# Reading a Binder's Interface, One Mutation at a Time

The target is an Rrf2 family transcriptional regulator from Myxococcota, one of a family of DNA-binding proteins that switch genes on and off. The binder is a small helical protein of 91 residues. All structures and binding outcomes here are computed, not measured: plausible, but only predictions.

Target sequence: MKLSSKGRYAFRALFDIAFYNDGQPTQVKDIAERQAIPPRFLEQIFQDLKRAGIVASKRGPQGGYMLAREPSEIRLGDVVEVIEGGVSLGDDESPKTALEGPGRRKGEPALDGQRVTNHVLKELSARVTSCLNEVTLSDVCRKAEFLGVRRNEPTASVYFI

Starting binder sequence: SGSLLPEEEMEAFVDFFFDAARKDPASAKQLRAIVRKYAAGSSEETLKNEMLSLQKDMIAKGILTKSLFDDVGEADMLRFYRAVAERLLRQ

Co-folded model of the target and the binder:
């Protein structure tokens, strides 16, 4: 299973706000530049994350998007749920074509093999979701520190006034 | 335009569109109808016109942002509609 581009961008955007600005209002332009994400996609992502209560917006020259929850309360599984609709290893469960397969018994709406294996895949999907929810945005920020990413890297902005 | 969007960005466009359609059953149903018609031999002009209409409806519903498509050239929009159709047909 692979996260979509939207999922990967959303995760990087949340990391950026948490890591570089302690969850405080951050402009879309700055996130786009630091994370190499086209701004058009960030606008869509932040609309979705705001609707889910993961981020909030602040208007004005000091504004932007900010975390609406503590980084320790933003779980990876919550982000995946909002952006991807969750984890589903067994969502190819559409029985609409199951009745026409060659060699299948007539009138059997769902084969026991298909039902059993799909049930197992759904159970596995729930375990993957639990695993994702053990990782918080705070954990991601700690991993960045371990990997040597520095918070106070100079940006394009000029320090001198 | 003479400068086409990178393949990675085109993939992202398709991902964002499918996510929006997933959130609205009526849009998902309309998308499937458009793509089935295209697979059955409708023209690329028909695909373009019907996809554009669906896109406008999704923006009006607020499930897509208008800015997602700002400054996207006609060639890239056609690439996008084809890529959406191609991905749906493979599912």
């Amino acid at each position: 299973m692979k996260l979509s581009s939207k999922g990967r961008y959303a995760f990087r955007a949340l990391f950026d706000i948490a890591f570089y600005n302690d969850g405080q209002p951050t402009q879309v332009k700055d996130i786009a530049e630091r994370q190499a994400i086209p701004p058009r996609f960030l606008e869509q992502i932040f609309q979705d994350l705001k609707r889910a209560g993961i981020v909030a917006s602040k208007r004005g020259p000091q504004g932007g998007y900010m975390l609406a929850r503590e980084p320790s309360e933003i779980r990876l599984g919550d982000v995946v749920e909002v952006i991807e609709g969750g984890v589903s290893l067994g969502d190819d469960e559409s029985p609409k074509t199951a009745l026409e397969g060659p060699g299948r018994r007539k009138g059997e709406p769902a084969l026991d093999g298909q039902r059993v294996t799909n049930h197992v895949l759904k159970e596995l999907s729930a375990r993957v979701t639990s695993c994702l929810n053990e990782v918080t945005l705070s954990d991601v920020c700690r991993k960045a520190e371990f990997l040597g990413v520095r918070r106070n890297e100079p940006t394009a902005s000029v320090y001198f006034i | 335009s003479g400068s086409l969007l990178p393949e990675e960005e085109m993939e992202a466009f398709v991902d964002f569109f499918f996510d929006a359609a997933r959130k609205d059953p009526a849009s998902a149903k309309q998308l499937r109808a458009i793509v089935r018609k295209y697979a059955a031999g409708s023209s690329e002009e028909t695909l373009k016109n019907e996809m554009l209409s669906l896109q406008k409806d999704m923006i009006a519903k607020g499930i897509l942002t208008k800015s997602l498509f700002d400054d996207v050239g006609e060639a890239d929009m056609l690439r996008f509609y084809r890529a959406v159709a191609e991905r749906l047909l493979r599912q």

How does the starting design sit? Its first helix lies across the target, with F13 and F16 against a patch that includes the target's F41, and F16 also reaching the target's K6, Y9, Q44 and I45. Charged pairs surround this patch: the binder's E9 with R40, D19 with K6, and K23 with D48. A binder loop, residues 62 to 70, adds hydrogen bonds from its own backbone to the target's R40, Q44, Q47 and R51.

Each step alters the best design so far. A variant takes over that title only if it is predicted to bind better.

## 1. E11D and T65D

Problem: Is binding predicted to be better after E11D, in helix 1, and T65D, in the loop, or not?

Solution: Not; the model ranks it worse. T65 uses both its backbone and its side chain to hydrogen-bond the target's Q44, and it packs on Q44 and Q47. D65 keeps the backbone bond but loses the side-chain bond and Q47. E11 only grazes K2 and S5, and D11 loses even that. Perhaps a charged side chain suits neutral Q44 and Q47 less well.

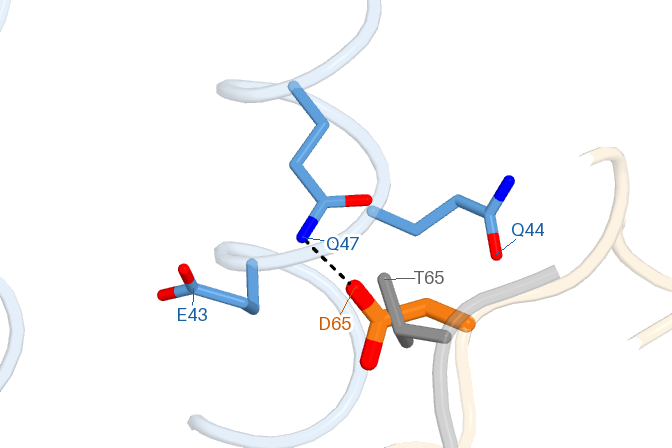
Close-up of T65D, with the old side chain in gray, the new one in orange and the target's E43, Q44 and Q47 in blue. Here and below, any dashes link polar atoms that lie close in one sampled model; the discussion ignores those that don't recur across predictions.

## 2. F16Q and L64Q

Problem: Does predicted binding survive F16Q and L64Q intact, when both swap a greasy side chain for a polar one?

Solution: No, it weakens greatly. F16 packs on the target's K6, Y9, F41, Q44 and I45, while L64 lightly touches Q44. With both changed, the model no longer places the binder reliably, so there are no new contacts to read. A likely reason is that polar glutamine is a poor substitute for an aromatic ring beside Y9 and F41.

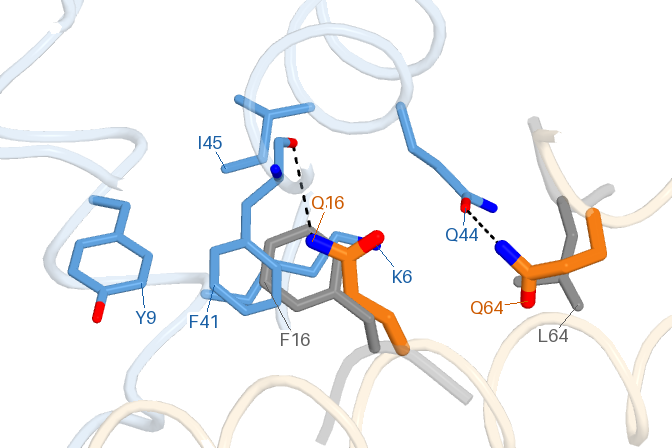
Close-up of F16Q and L64Q, with the target's K6, Y9, F41, Q44 and I45.

## 3. F13W and K23Y

Problem: Can the F13W and K23Y variant out-bind the best design so far, in the model's view?

Solution: No, it falls short. K23 forms a salt bridge with the target's D48, though it also sits near the like-charged K6. Y23 has no charge to offer D48 and only brushes V82. W13 still packs on F41 but loses R40. The loop gains contacts through S67, yet these don't make up the difference. The lost charge pairing may matter, but two mutations changed together.

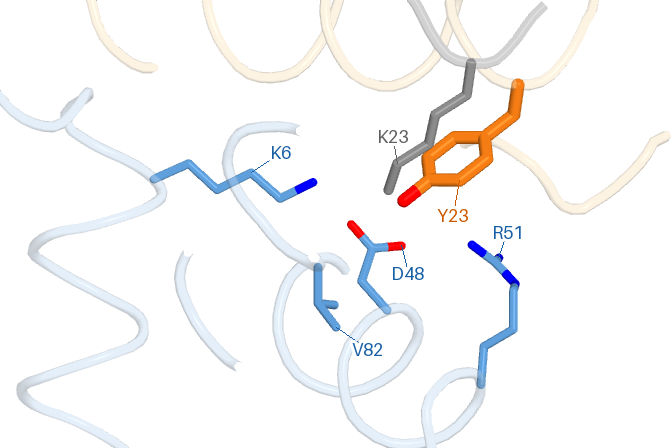
Close-up of K23Y, with the target's K6, D48, R51 and V82.

## 4. E9D and I63L

Problem: In terms of predicted binding, is the E9D and I63L variant an improvement or a regression over the best design so far?

Solution: An improvement, so both mutations are carried forward. The contacts don't explain why. E9 packs on the target's P38 and F41 and pairs with R40; the shorter D9 keeps only the packing on F41. L63 holds the same backbone hydrogen bond to Q44 that I63 made. The gain belongs to the pair, and neither mutation can claim it alone.

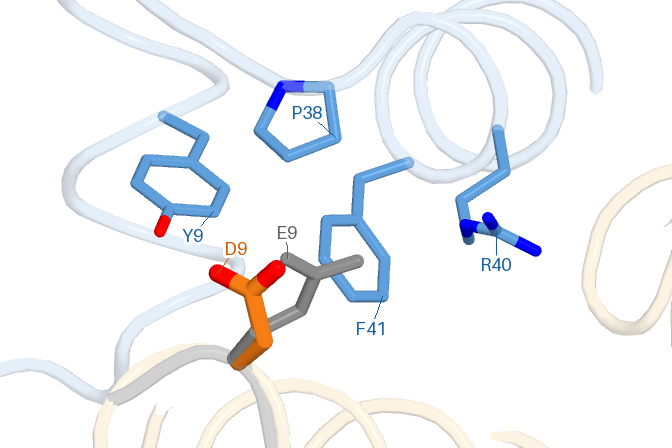
Close-up of E9D, with the target's P38, R40, F41 and Y9.

## 5. F13M and F16M

Problem: Determine whether predicted binding rises after F13M and F16M, which replace two aromatic rings with flexible, greasy chains.

Solution: No, it falls. M13 still packs on F41 but loses R40. M16 keeps K6, F41, Q44 and I45 but loses Y9. Nearby, D15 gives up its hydrogen bond to the side chain of S5, and D19 no longer packs on K6. Methionine is greasy enough to stay in place, but it lacks the ring that probably suits Y9 and F41.

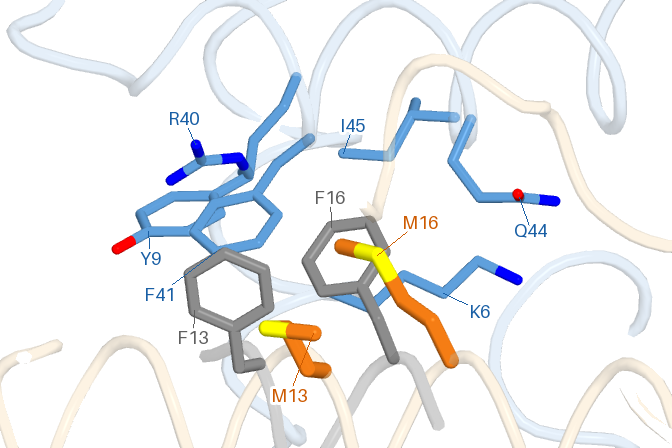
Close-up of F13M and F16M, with the target's K6, Y9, R40, F41, Q44 and I45.

## 6. A12V and G73T

Problem: Say whether A12V, in helix 1, and G73T, in a loop, raise predicted binding.

Solution: They don't; they lower it. V12 packs on F41 just as A12 does, and position 73 touches nothing on the target before or after. The visible change is at D15, which loses its contacts with S4 and S5, hydrogen bonds included, and packs on K6 instead. Valine's extra bulk may nudge the helix, though that is only an inference.

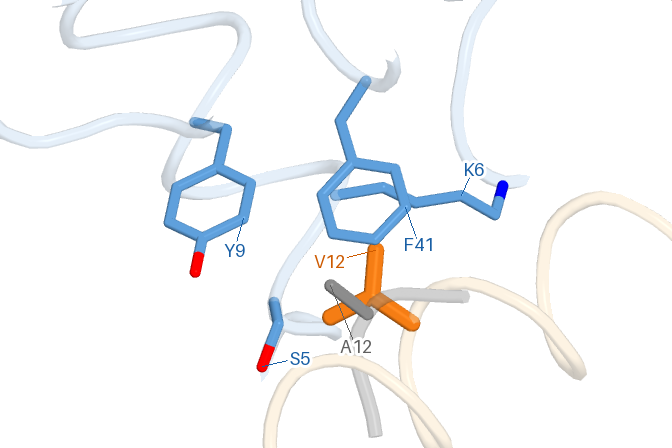
Close-up of A12V, with the target's S5, K6, Y9 and F41.

## 7. K23A and L64I

Problem: Is binding predicted to be better after K23A and L64I, or not?

Solution: Not; it is far worse. A23 is too short and has no charge, so the salt bridge to the target's D48 goes. D19 also loses its salt bridge with K6, and D15 its packing on S4. I64 actually packs on Q44 more firmly than L64 did, which isn't enough to rescue the variant. Losing charge pairs is the likeliest cause.

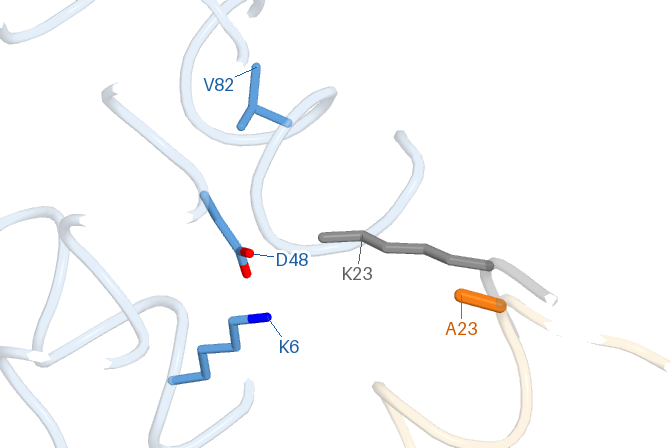
Close-up of K23A, with the target's K6, D48 and V82.

## 8. F13W and L88H

Problem: Does predicted binding survive F13W, in helix 1, and L88H, in helix 4, intact?

Solution: No, it weakens. W13 again packs on F41 without R40. L88 lightly touches the target's L99, and H88 loses that touch, while D19 stops packing on K6. Tryptophan is aromatic too, so its larger size may be what fits poorly, but L88H could share the blame.

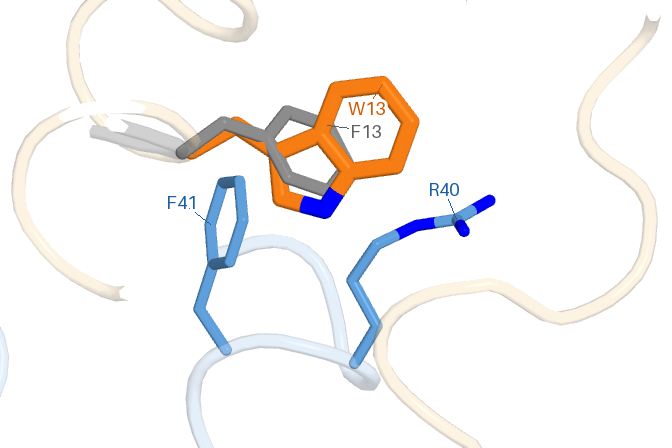
Close-up of F13W, with the target's R40 and F41.

## 9. R22M and R32P

Problem: Can the R22M and R32P variant out-bind the best design so far, according to the model?

Solution: No, it falls short. R22, near the end of helix 1, lightly touches V82, I83, E84, G85 and P95; M22 reaches none of them steadily. R32, in helix 2, packs on L99, and P32 loses that. Proline usually sits badly within a helix, which may add to the harm.

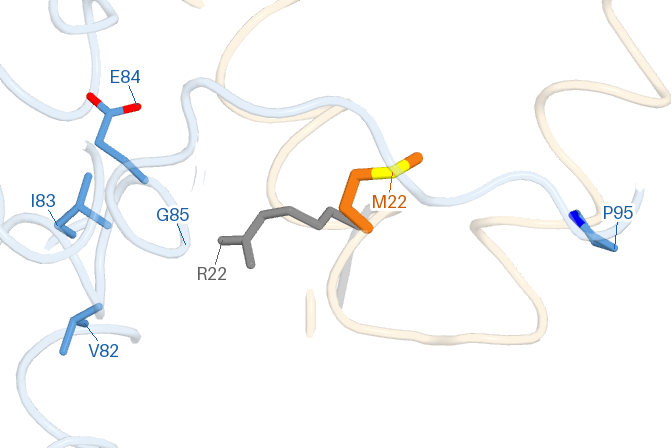
Close-up of R22M, with the target's V82, I83, E84, G85 and P95.

## 10. F16Q and R22Y

Problem: In terms of predicted binding, is the F16Q and R22Y variant an improvement or a regression?

Solution: A regression, and a large one. The model again finds no placement it trusts. F16's packing against K6, Y9, F41, Q44 and I45 can't be assumed to survive, nor can R22's light touches around E84. As in step 2, a polar side chain probably suits this greasy, aromatic spot badly, though R22Y changed too.

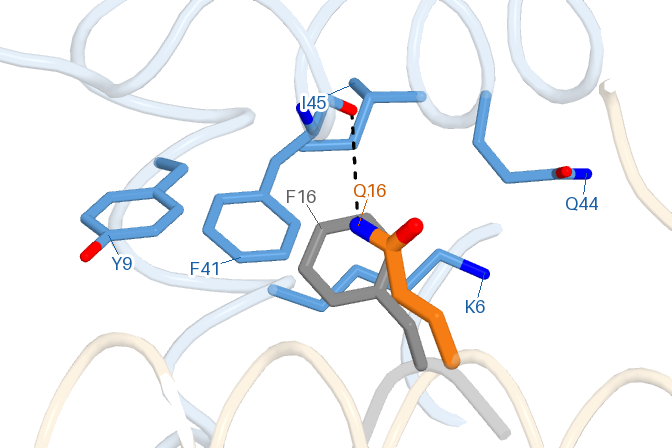
Close-up of F16Q, with the target's K6, Y9, F41, Q44 and I45.

## 11. L63F and L68F

Problem: Determine whether predicted binding rises after L63F and L68F, two larger greasy side chains in the loop.

Solution: No, it stays about flat, so the best design so far is kept. Both positions hold their backbone hydrogen bonds, 63 to Q44 and 68 to R40. F68 still packs on F41 but trades R40 for Q44. One greasy side chain seems able to stand in for another here.

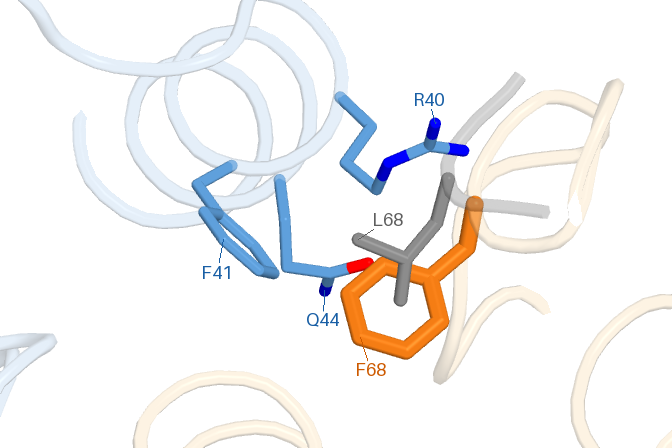
Close-up of L68F, with the target's R40, F41 and Q44.

## 12. L64Y and L68A

Problem: Say whether L64Y and L68A raise predicted binding.

Solution: They don't; they lower it sharply, and the binder's placement becomes unreliable. L68 packs on R40 and F41, and alanine is probably too small to fill that role. L64 only grazes Q44 and Q47, so its contacts say little about what tyrosine does. The two effects can't be separated.

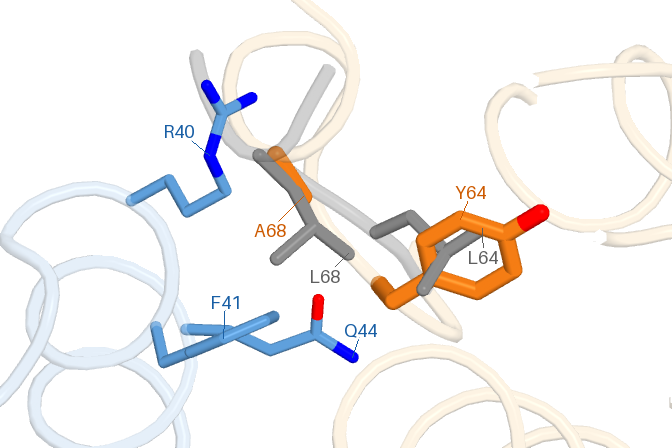
Close-up of L68A and L64Y, with the target's R40, F41 and Q44.

## 13. D19Q and L88I

Problem: Is binding predicted to be better after D19Q and L88I, or not?

Solution: Not; it's worse. Q19 still packs on K6 and gains a hydrogen bond to E84. It also escapes D19's like-charge closeness to D48. But neutral glutamine can't form a salt bridge with K6, and that loss may outweigh the gains. I88 also loses L88's slight touch on L99.

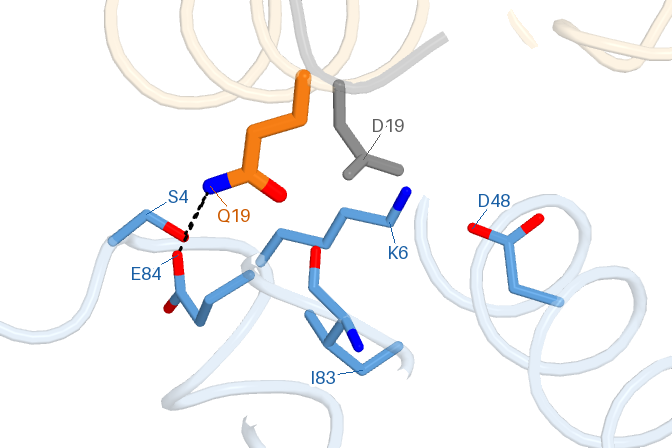
Close-up of D19Q, with the target's S4, K6, D48, I83 and E84.

## 14. E11K and F69H

Problem: Does predicted binding survive E11K, a reversal of charge, and F69H intact?

Solution: No, it weakens. E11 barely meets S5, whereas K11 comes near the target's R8, positive beside positive, which is a plausible source of repulsion. H69 loses F69's faint contact with R40. K23 gains a hydrogen bond to the backbone of V82, but the variant still ranks lower.

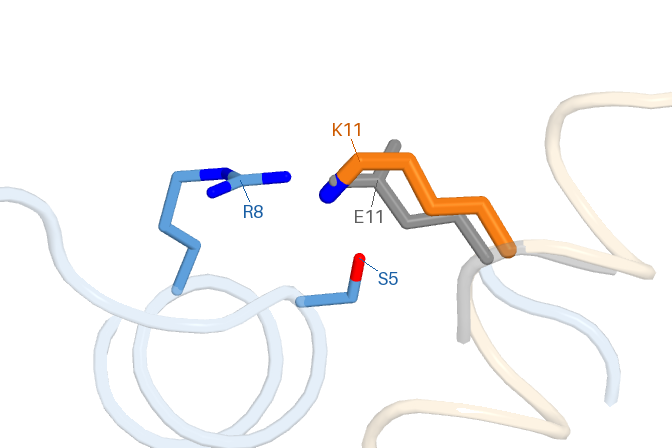
Close-up of E11K, with the target's S5 and R8.

## 15. L64K and T65V

Problem: Can the L64K and T65V variant out-bind the best design so far, by prediction?

Solution: No, it falls far short, with no dependable placement. T65 packs on Q44 and Q47 and hydrogen-bonds Q44 through its backbone; L64 touches the same two residues lightly. Valine is close to threonine in size but not polar, and lysine brings a charge. Which one does the damage can't be told.

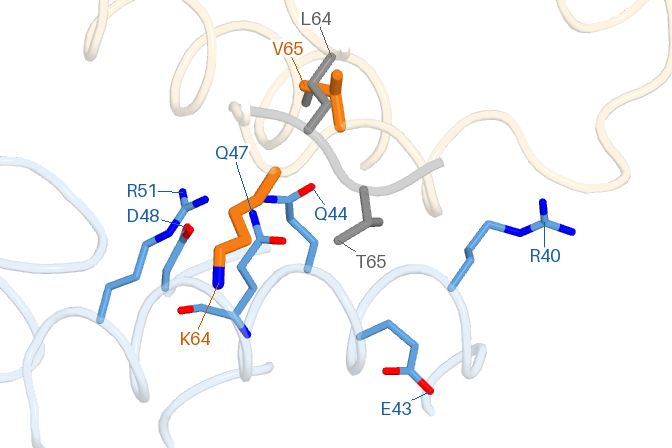
T65V and L64K laid onto the earlier design's pose, with the target's R40, E43, Q44, Q47, D48 and R51.

## 16. K23Y and F69I

Problem: In terms of predicted binding, is the K23Y and F69I variant an improvement or a regression?

Solution: A regression, again a large one, and the modelled placement can't be trusted. K23's salt bridge with D48 has no equivalent in uncharged tyrosine, which is the likeliest weakness. F69 only skims R40, so its contacts give little reason to blame F69I, or to clear it.

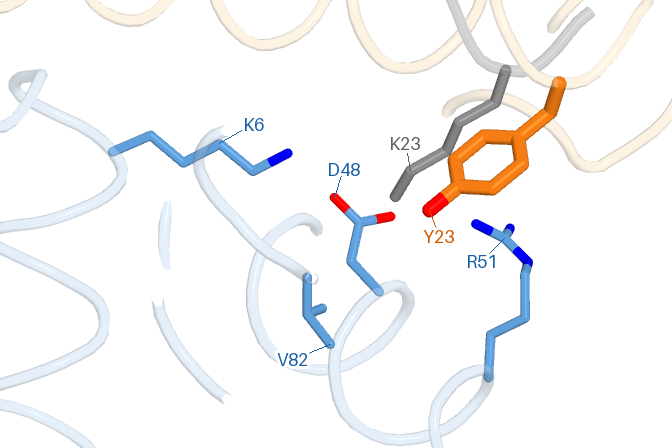
Close-up of K23Y, with the target's K6, D48, R51 and V82.

## 17. F16P and L68I

Problem: Determine whether predicted binding rises after F16P and L68I.

Solution: No, it falls steeply, and no reliable placement remains. F16 is the most widely connected side chain in helix 1. Proline offers no aromatic ring and tends to disrupt helices, so it is the likelier culprit. L68I, which stays greasy, can't be judged from this pair.

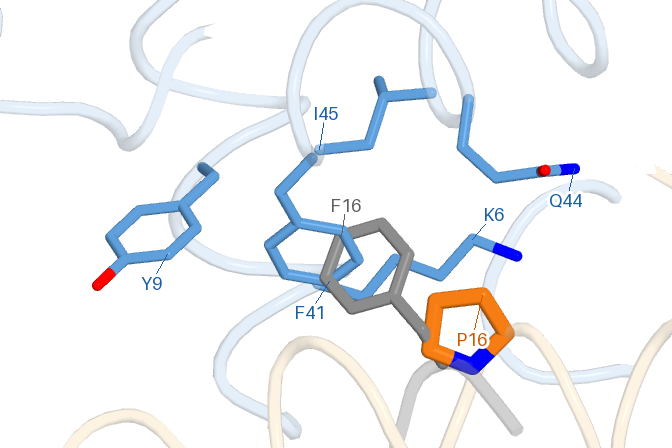
Close-up of F16P, with the target's K6, Y9, F41, Q44 and I45.

## 18. M10I and D71G

Problem: Say whether M10I, in helix 1, and D71G, in a loop, raise predicted binding.

Solution: They do, and both are carried forward. Neither position touches the target before or after, and the one listed change nearby is a loss: L68 no longer packs on R40. The contacts therefore don't explain the gain, and the pair must share the credit.

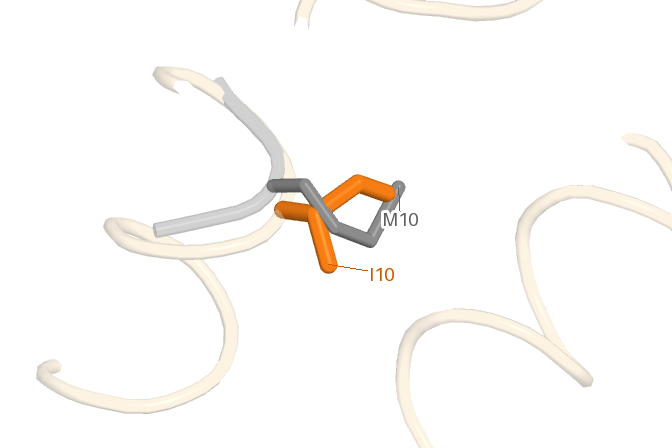
Close-up of M10I, with no target residue near enough to be drawn.

## The design that results

The best design overall is the one from step 18. It carries E9D, I63L, M10I and D71G, and is predicted to bind far better than the starting design.

Final binder sequence: SGSLLPEEDIEAFVDFFFDAARKDPASAKQLRAIVRKYAAGSSEETLKNEMLSLQKDMIAKGLLTKSLFDGVGEADMLRFYRAVAERLLRQ

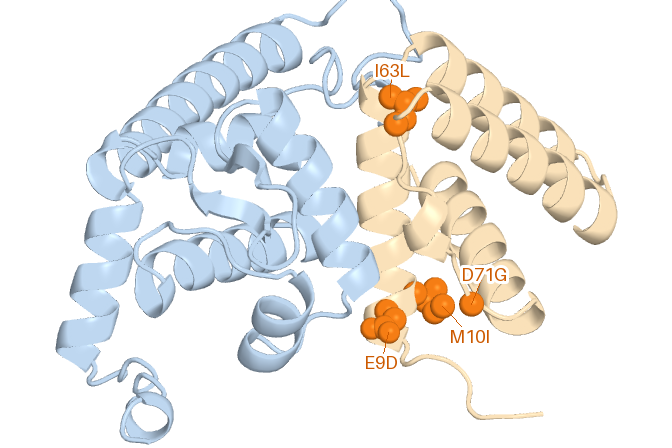
The whole final complex, with the target in pale blue, the binder in pale orange and the side chains that differ from the start as orange spheres.

## What this target wants from a binder

The predictions favor an aromatic centre in helix 1. Keep phenylalanine at 16, against the target's K6, Y9, F41, Q44 and I45: glutamine, methionine and proline all rank lower there, though always alongside a second mutation. Keep phenylalanine at 13 too, since tryptophan and methionine both lose R40 in variants that rank worse. Between them, a small A12 looks safer than valine.

Around that centre, match the charges. The predictions favor a negative D19 facing K6 and a positive K23 facing D48; every variant that neutralizes either one ranks worse. Avoid a positive charge at 11, near R8.

In the loop, keep the backbone hydrogen bonds to R40, Q44, Q47 and R51. Position 68 wants a sizeable greasy side chain: leucine and phenylalanine both serve, while alanine and isoleucine appear only in failing pairs. Threonine is the best choice seen at 65. Leave L64 alone, because every pair that changes it ranks far worse, even though its contacts are slight.

Finally, stay humble about contacts. Both predicted improvements came from pairs whose contacts don't account for them, so a list of contacts is a guide to what to protect, not a full account of what helps.